# Side-chain variants of a minibinder against Thf1

The target was the protein Thf1 from Parasynechococcus marenigrum, with the sequence: MAERHTIADSKRAFHQAFPHVIAPLYRRIADELLVELHLLSHQATFQANSLFAVGLKTVFERFTQGYRPMEHPAALLSALCSSNGFDDEQLKQAAQHCLQDAEGHSDDAFQSWLKEQSLSDGAHYSRLMAVGLLALLEASSDESDASSLRQRAVKLSVDLGLPAERVEKDLTVFSSNSERMEQAVELMQETLAADRRKKEKRLAEAAESTAG

The starting design was a helical minibinder of 70 residues: GEEELRELLEMVVAANKVFRKIFGRPIESAREAEEMIIGKLGSEISDERTKELVRRYAPAVERVIRRFRQ

Computed backbone of the complex, before any changes:
């Protein structure tokens, strides 16, 4: 067996692969995913299936919205994956294919297709699988009501061998944190726009005084 | 110069407004202000220029930060 890779080893590899300042707004998601991927990499019964790949993509994109510079999110995700032994390009491609397939299914075909993603007895559940299931339902459905989609995801989780009570709790947390993140990004952007307008007003007034 | 100091301090004040609303407390150090400006404010100045300005004007930045708690 290979020597055990500790969380300290993961943190060192991560900071070597992503040697940039992570602003406070995004530090939580980076820290949480680093620890979560580390723990999953040590679960012998964990399989990085399509639900997980979609969930990782969805969570990462939701909690890095507004990230500057815009080219850093891809490098950040790559570093989070590689520092814990995951192949980010393979996971990205799996998520893209899975979401594209979901868009092409009718309701009956979608349920049959989802059963191929069933979690076997004893396999390790990740909250990212719950988010992946929700994202696939959103992709395959005309339904726009978030509460209805979450209820459908919880019901489907029973058929998929996912722990429905855990799925419900994990999706409730995800939705709440996603809403908070959207509000924080909007507030940041609004504050920056207001400061630019204030600066432009002062510069225009100064130019007007000099010209007068 | 005076104008670049004024602009830096305005960015520190803006950073504090956002930081307070997100984290429920004011910025407490020049490092927190620097990280907020670099990562979130969409500044047109580079990260390296921001670090240089914060270091160069550290006493003024720290004085503004102390006022955030009052």
């Amino acid at each position: 067996m290979a020597e055990r890779h500790t969380i300290a080893d993961s943190k060192r590899a991560f900071h070597q692969a992503f040697p940039h300042v992570i602003a406070p707004l995004y530090r939580r998601i980076a820290d949480e995913l680093l620890v979560e991927l580390h723990l999953l990499s040590h679960q012998a019964t964990f399989q990085a299936n399509s639900l997980f790949a979609v969930g990782l993509k969805t969570v990462f994109e939701r909690f890095t919205q507004g990230y500057r510079p815009m080219e850093h999110p891809a490098a950040l995700l790559s570093a989070l994956c590689s520092s814990n032994g995951f192949d980010d390009e393979q996971l990205k491609q799996a998520a893209q294919h899975c979401l594209q397939d979901a868009e092409g299914h009718s309701d009956d075909a979608f349920q049959s297709w989802l059963k191929e993603q069933s979690l076997s007895d004893g396999a390790h559940y990740s909250r990212l699988m719950a988010v992946g299931l929700l994202a696939l339902l959103e992709a395959s459905s005309d339904e726009s009501d978030a509460s209805s989609l979450r209820q459908r995801a919880v019901k489907l989780s029973v058929d998929l061998g996912l722990p429905a009570e855990r799925v419900e709790k994990d999706l409730t947390v995800f939705s709440s944190n996603s809403e908070r993140m959207e509000q924080a990004v909007e507030l940041m952007q609004e504050t920056l726009a207001a400061d630019r307008r204030k600066k432009e007003k002062r510069l225009a007034e100064a130019a007007e005084s000099t010209a007068g | 110069g005076e104008e670049e100091l004024r602009e830096l301090l305005e960015m520190v004040v803006a950073a504090n407004k956002v930081f307070r609303k997100i984290f429920g407390r004011p910025i407490e150090s020049a490092r927190e202000a620097e990280e907020m400006i670099i990562g979130k404010l969409g500044s047109e100045i580079s990260d390296e220029r921001t670090k240089e300005l914060v270091r160069r004007y550290a006493p003024a930045v720290e004085r503004v930060i102390r006022r955030f708690r009052q």

The site brought together three stretches of the target. The first comprised loop residues His20, Val21 and Ala23 and helical residues Pro24, Leu25 and Arg27, and the second was a loop carrying Arg68 and Pro69. The third was a helical face, largely nonpolar at Ala184, Leu187, Met188, Thr191 and Leu192 and charged at Asp195, Arg196, Lys199 and Arg202.

Nothing was measured in the laboratory; all structures and effects on binding were computed. Each variant was made from, and compared with, the best binder up to that point, termed the baseline. The first baseline, the starting design, could not be placed reliably on the target.

## Binder helices 1 and 2

The first variant changed glutamate 35 to methionine in helix 2, and predicted affinity was lowered relative to the baseline. A negative charge had given way to a flexible nonpolar chain, but neither design had a dependable binding mode, so no contact could be held responsible. Glu35 was kept.

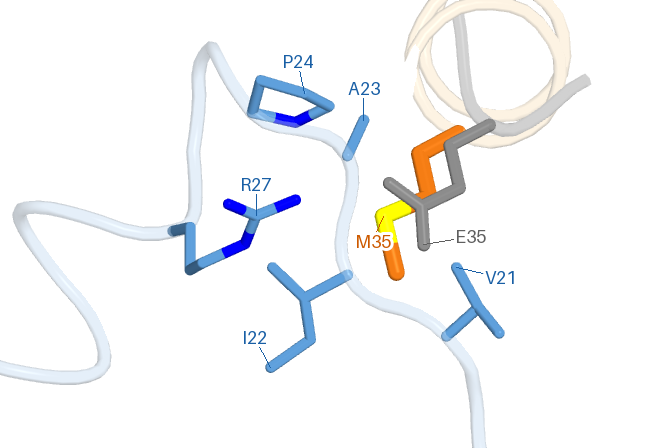
Glutamate 35 to methionine, with the old side chain in gray, the new one in orange and target Val21, Ile22, Ala23, Pro24 and Arg27 in blue. Only one of the repeated predictions is pictured each time, with dashes for its possible hydrogen bonds; a bond that most other predictions lack is treated as absent in the text.

Introducing valine 18 to isoleucine into helix 1 reduced the computed affinity. The mutation added only one methylene group to a branched side chain, and the uncertain placement of the binder left its cost unexplained. It was not retained.

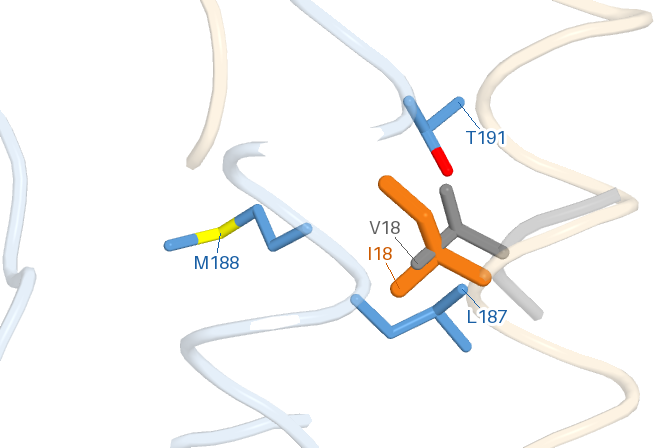
Valine 18 to isoleucine, with target Leu187, Met188 and Thr191.

The variant carrying phenylalanine 23 to valine, also in helix 1, underperformed the baseline in the predictions. Valine is smaller than phenylalanine and less suited to a helix. Either property might have mattered, but there were no trustworthy contacts to examine, and Phe23 stayed.

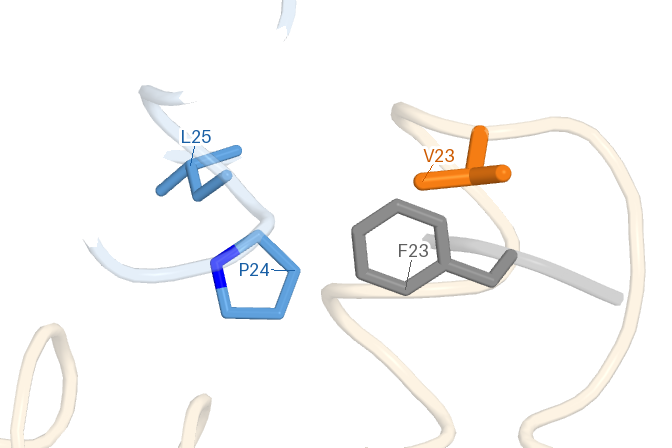
Phenylalanine 23 to valine, with target Pro24 and Leu25.

With glutamate 10 to lysine and glycine 42 to glutamine, the modelled interaction suffered. The pair reversed a charge on helix 1 and added a polar side chain to helix 2. The complex remained poorly defined, the two effects could not be separated, and both mutations were dropped.

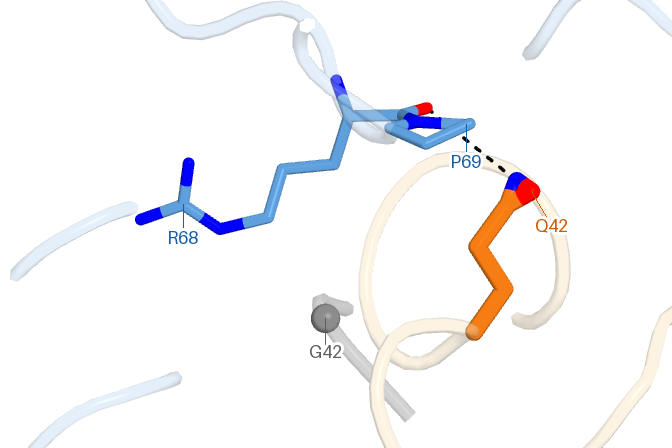
Glycine 42 to glutamine, with the old binder laid onto the new pose beside target Arg68 and Pro69.

After phenylalanine 23 to leucine and lysine 40 to isoleucine, the binder was expected to show about the same affinity as the baseline. Position 23 stayed nonpolar and position 40, in helix 2, lost its charge, yet no clear binding mode emerged. The baseline was unchanged.

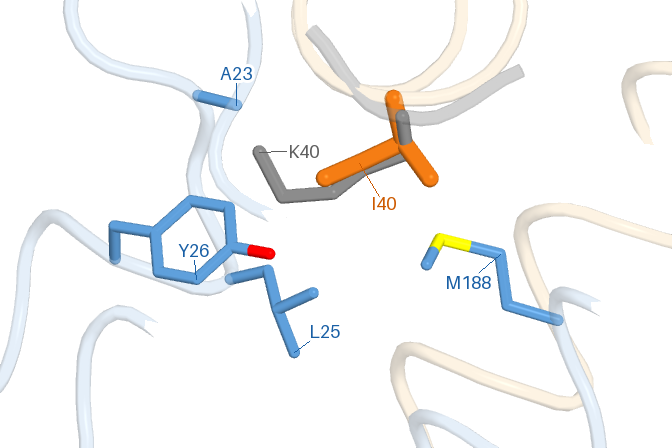
Lysine 40 to isoleucine, with target Ala23, Leu25, Tyr26 and Met188.

Glycine 39 to valine in helix 2 was considered next, and it lowered predicted affinity. A branched side chain can crowd a space that glycine leaves open, although no reliable complex was available to confirm this. Gly39 was kept.

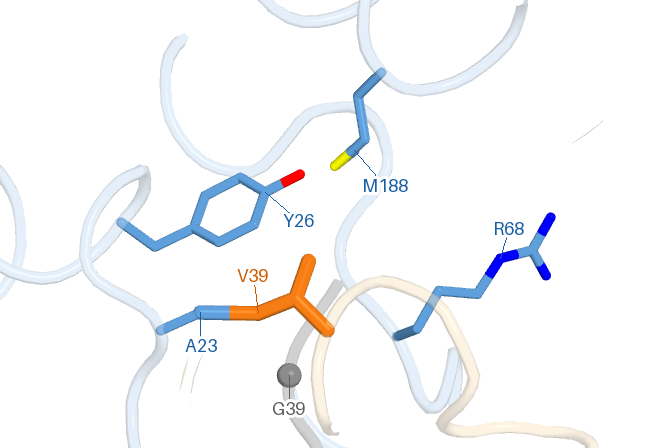
Glycine 39 to valine, with target Ala23, Tyr26, Arg68 and Met188.

Introducing lysine 40 to leucine and leucine 41 to tyrosine into helix 2 greatly raised predicted affinity, and the binder now took up a well-defined position. Its Leu40 lay against target Met188 and Thr191, while its Tyr41 contacted target Leu192 and Asp195 and hydrogen-bonded to the aspartate.

The pair appeared to match this target helix, with leucine covering the nonpolar part and tyrosine offering a ring and a hydroxyl where the surface became charged. Neither mutation was tested alone, though the earlier variant containing Ile40 suggested that removing the lysine was not necessarily enough. Both entered the baseline.

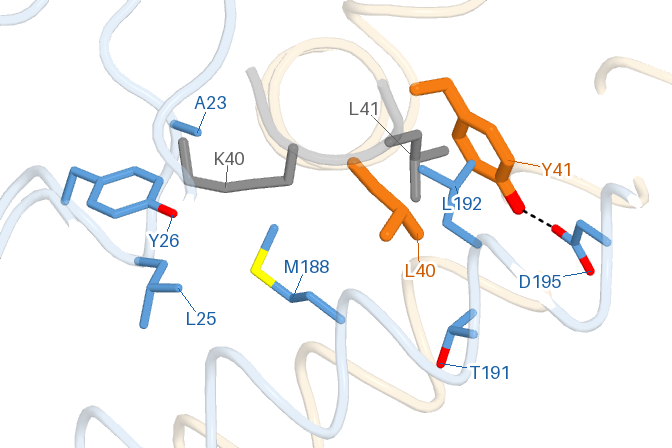
Lysine 40 to leucine and leucine 41 to tyrosine, with target Ala23, Leu25, Tyr26, Met188, Thr191, Leu192 and Asp195.

## Binder helices 2 and 3

The glutamate 35 to tyrosine variant ranked below the new baseline in predicted binding. Binder Glu35 had rested on target Val21 and Pro24 and formed a salt bridge with target Arg27. Tyrosine touched all three but could not pair with the arginine's charge, which probably contributed to the decline. Elsewhere, binder Leu40 reached target Leu192 and binder Val18 left target Leu187. Glu35 was retained.

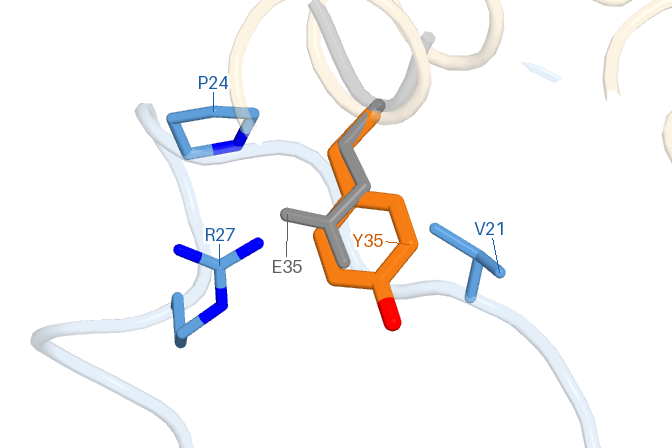
Glutamate 35 to tyrosine, with target Val21, Pro24 and Arg27.

With alanine 30 to leucine in helix 2, the computed interaction weakened. Neither side chain touched the target consistently, so the effect was presumably indirect. Binder Glu35 and Ile38 lost target Val21, and binder Val18 lost target Thr191. New contacts from binder Arg6, Glu7 and Lys17 to target Arg202, Lys199 and Leu187, respectively, apparently did not compensate, and the mutation was discarded.

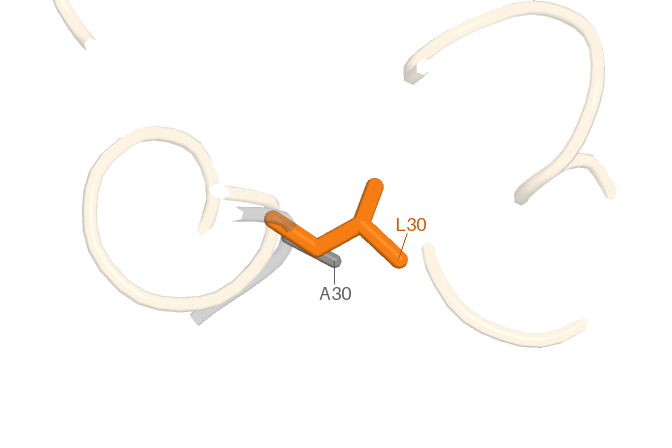
Alanine 30 to leucine, with no target residue near enough to be drawn.

After aspartate 47 to glutamate in helix 3, the binder showed a predicted gain in affinity. The aspartate had made no persistent contact, whereas glutamate lay against target His20 and Val21 and hydrogen-bonded to the Val21 backbone. The extra methylene probably let the same charged group reach the loop.

Binder Glu7 also gained a salt bridge to target Lys199, binder Leu40 met target Leu192, and binder Val18 exchanged target Leu187 for Met188. Glu47 was carried forward.

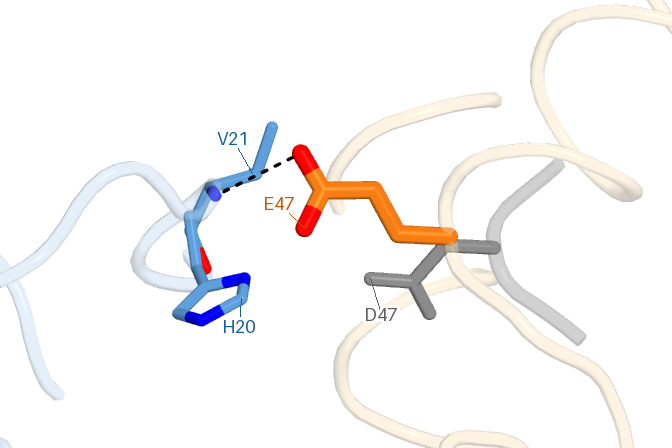
Aspartate 47 to glutamate, with target His20 and Val21.

## The target's charged helical segment and Arg68 loop

Arginine 6 to glutamine in helix 1 neither raised nor lowered predicted affinity appreciably. Binder Arg6 had sat near the like charge of target Arg202, while glutamine made no lasting contact. The salt bridge from binder Glu7 to target Lys199 also disappeared, so any relief of repulsion may have been small or offset. The baseline stood.

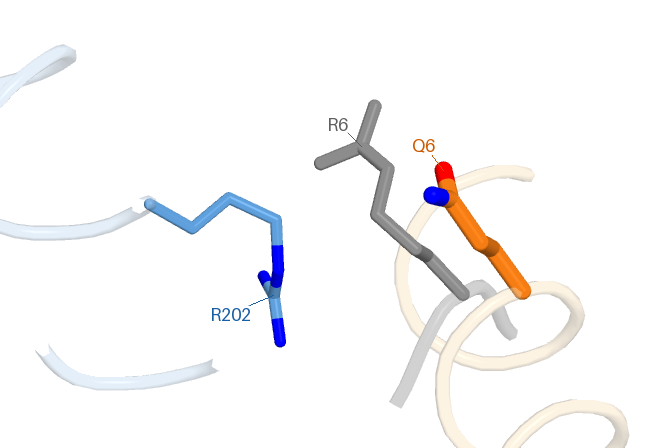
Arginine 6 to glutamine, with target Arg202.

Introducing glutamate 10 to glutamine in helix 1 and methionine 36 to isoleucine in helix 2 kept the computed affinity about level. At binder position 10, a hydrogen bond replaced the salt bridge to target Arg202. Isoleucine preserved the methionine's contact with target Pro24, although binder Glu35 lost its own. These conservative changes seemed tolerable together, but were not adopted.

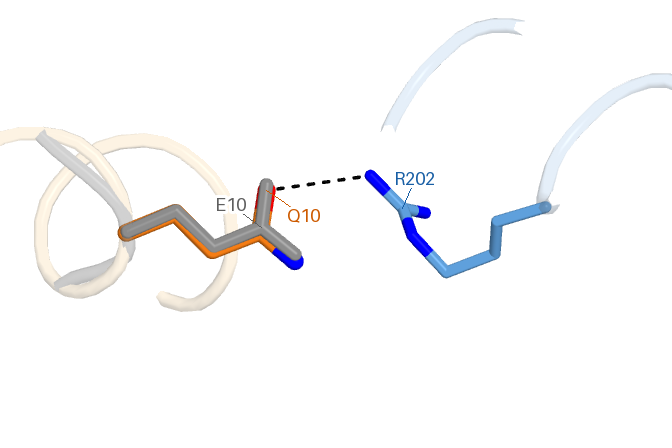
Glutamate 10 to glutamine, with target Arg202.

The variant combining glycine 42 to glutamate and glutamate 44 to aspartate, both in helix 2, fell far short of the baseline in predicted binding. Binder Gly42 had only grazed target Arg68 and Pro69, whereas glutamate pressed against them, and binder Asp44 maintained the salt bridge to target Arg196.

These local contacts did not explain so large a decline. Farther away, binder Glu35 and Ile38 lost target Val21, binder Glu7 lost target Lys199, and binder Glu10 approached the like charge of target Asp195. Added bulk at position 42 or shorter reach at position 44 may have shifted the binder. Neither mutation was kept.

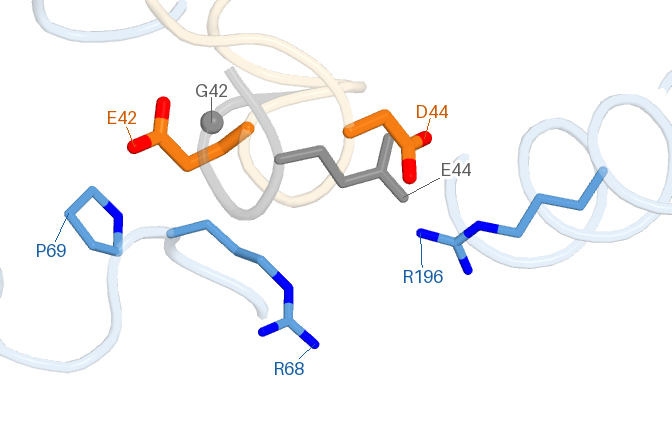
Glycine 42 to glutamate and glutamate 44 to aspartate, with target Arg68, Pro69 and Arg196.

## The contact faces of binder helices 1 and 2

With isoleucine 22 to leucine in helix 1, the modelled interaction was essentially unaffected. Both isomers sat against target Leu25 and Ala184, suggesting that this nonpolar patch accepted either shape. Shifts elsewhere, including a new hydrogen bond from binder Lys21 to target Thr191 and a lost contact between binder Leu40 and target Leu192, brought no net benefit. Ile22 remained.

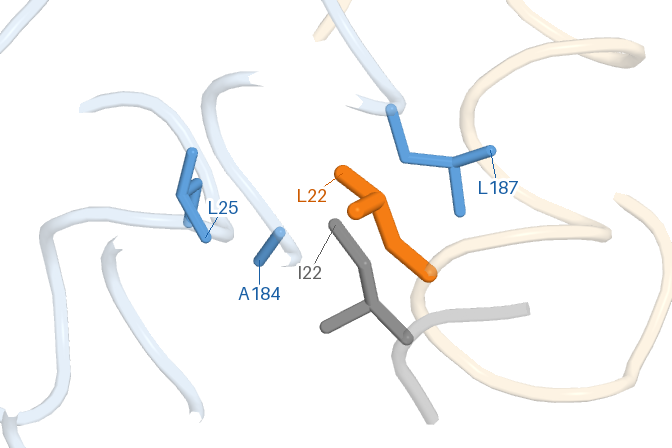
Isoleucine 22 to leucine, with target Leu25, Ala184 and Leu187.

After isoleucine 22 to tryptophan and tyrosine 41 to valine, the binder showed a large loss of predicted affinity. Tryptophan kept the contacts with target Leu25 and Ala184 and extended to target Arg180 and Met181, with a backbone hydrogen bond to Arg180. Valine scarcely reached target Leu192 and could not replace the tyrosine's hydrogen bond to target Asp195.

Binder Val18 and Glu47 also lost packing against target Thr191 and His20, respectively. Removal of the tyrosine was a plausible cause, but displacement by the bulky tryptophan could not be excluded. Both mutations were dropped.

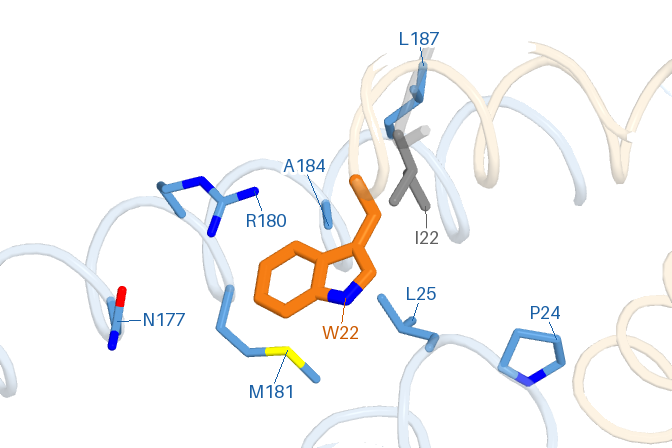
Isoleucine 22 to tryptophan, with target Pro24, Leu25, Asn177, Arg180, Met181, Ala184 and Leu187.

Alanine 14 to isoleucine in helix 1 was considered next, and it raised predicted affinity. Alanine had only brushed target Thr191 and Asp195, whereas isoleucine settled against Asp195, probably filling space that a methyl group left empty. Binder Lys21 gained a hydrogen bond to target Thr191, and binder Glu7 lost its salt bridge to target Lys199. Ile14 joined the baseline.

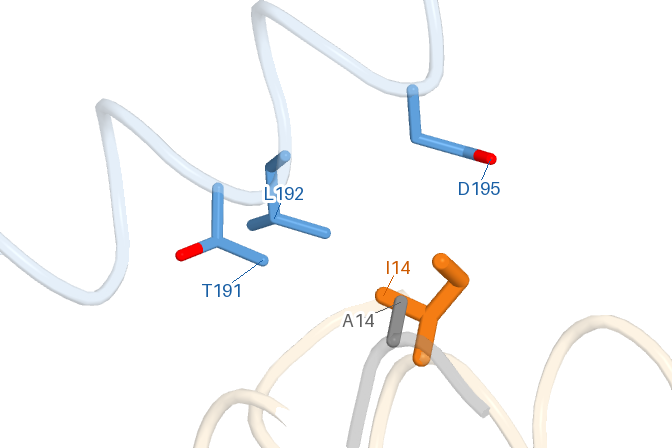
Alanine 14 to isoleucine, with target Thr191, Leu192 and Asp195.

Introducing glutamate 10 to tyrosine and glutamate 35 to tyrosine lowered the computed affinity. Binder Glu10 had only marginal contact with target Lys199 and Arg202 in this baseline, and its replacement lay against target Asp195, hydrogen-bonding to both side chain and backbone. Binder Tyr35 kept target Val21 and Pro24 but gave up the salt bridge to target Arg27.

Binder Tyr41 also lost target Leu192, and binder Glu47 lost a hydrogen bond to target His20. The outcome agreed with the earlier replacements of Glu35, although the share due to Tyr10 was unknown. Neither mutation was retained.

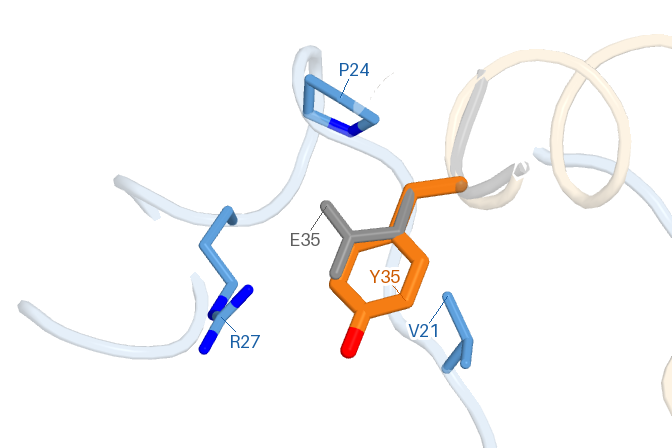
Glutamate 35 to tyrosine, with target Val21, Pro24 and Arg27.

## The whole interface

The best design overall combined alanine 14 to isoleucine, lysine 40 to leucine, leucine 41 to tyrosine and aspartate 47 to glutamate. It ranked far above the start in predicted binding, and its interface was modelled with confidence.

Its sequence was: GEEELRELLEMVVIANKVFRKIFGRPIESAREAEEMIIGLYGSEISEERTKELVRRYAPAVERVIRRFRQ

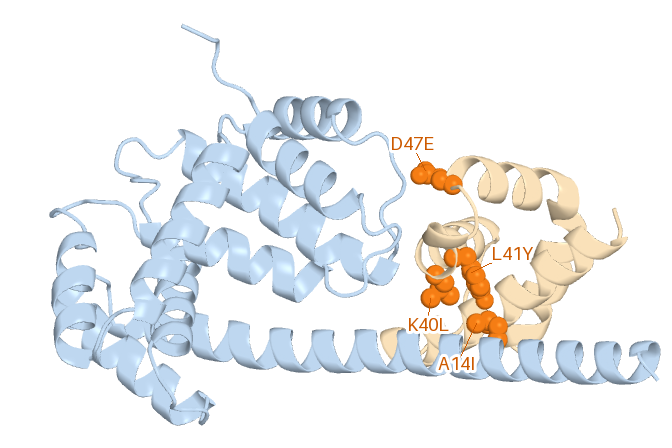
The final complex, with the target in pale blue, the binder in pale orange and side chains that differ from the start as orange spheres.

The predictions favored a binder with nonpolar side chains spanning two target surfaces. Binder Phe19, Phe23 and Met36 surrounded target Pro24, binder Ile38 met target Val21, and either isoleucine or leucine at position 22 bridged target Leu25 and Ala184. Binder Val18, Leu40 and Tyr41 together covered target Met188, Thr191 and Leu192, while isoleucine was preferred to alanine at position 14, beside target Asp195. The hydrogen bond from binder Tyr41 was absent in the final model, so the value of its hydroxyl remained uncertain.

Around this core, the predictions favored polar side chains long enough to reach their partners: binder Glu35 to target Arg27, and binder Glu47 to target His20 and the Val21 backbone. Binder Glu44 and Lys21 engaged target Arg196 and Thr191, respectively, though neither was tested alone. Charges at binder positions 6, 7 and 10 appeared less important.

The predictions disfavored methionine or tyrosine at binder position 35, enlargement of Val18, Ala30 or Gly39, and valine at position 23. They also disfavored the paired changes that put a side chain on Gly42 or combined Trp22 with Val41. Added contacts were a poor guide when they came at the expense of those already made around target Val21, Arg27, Thr191 and Leu192.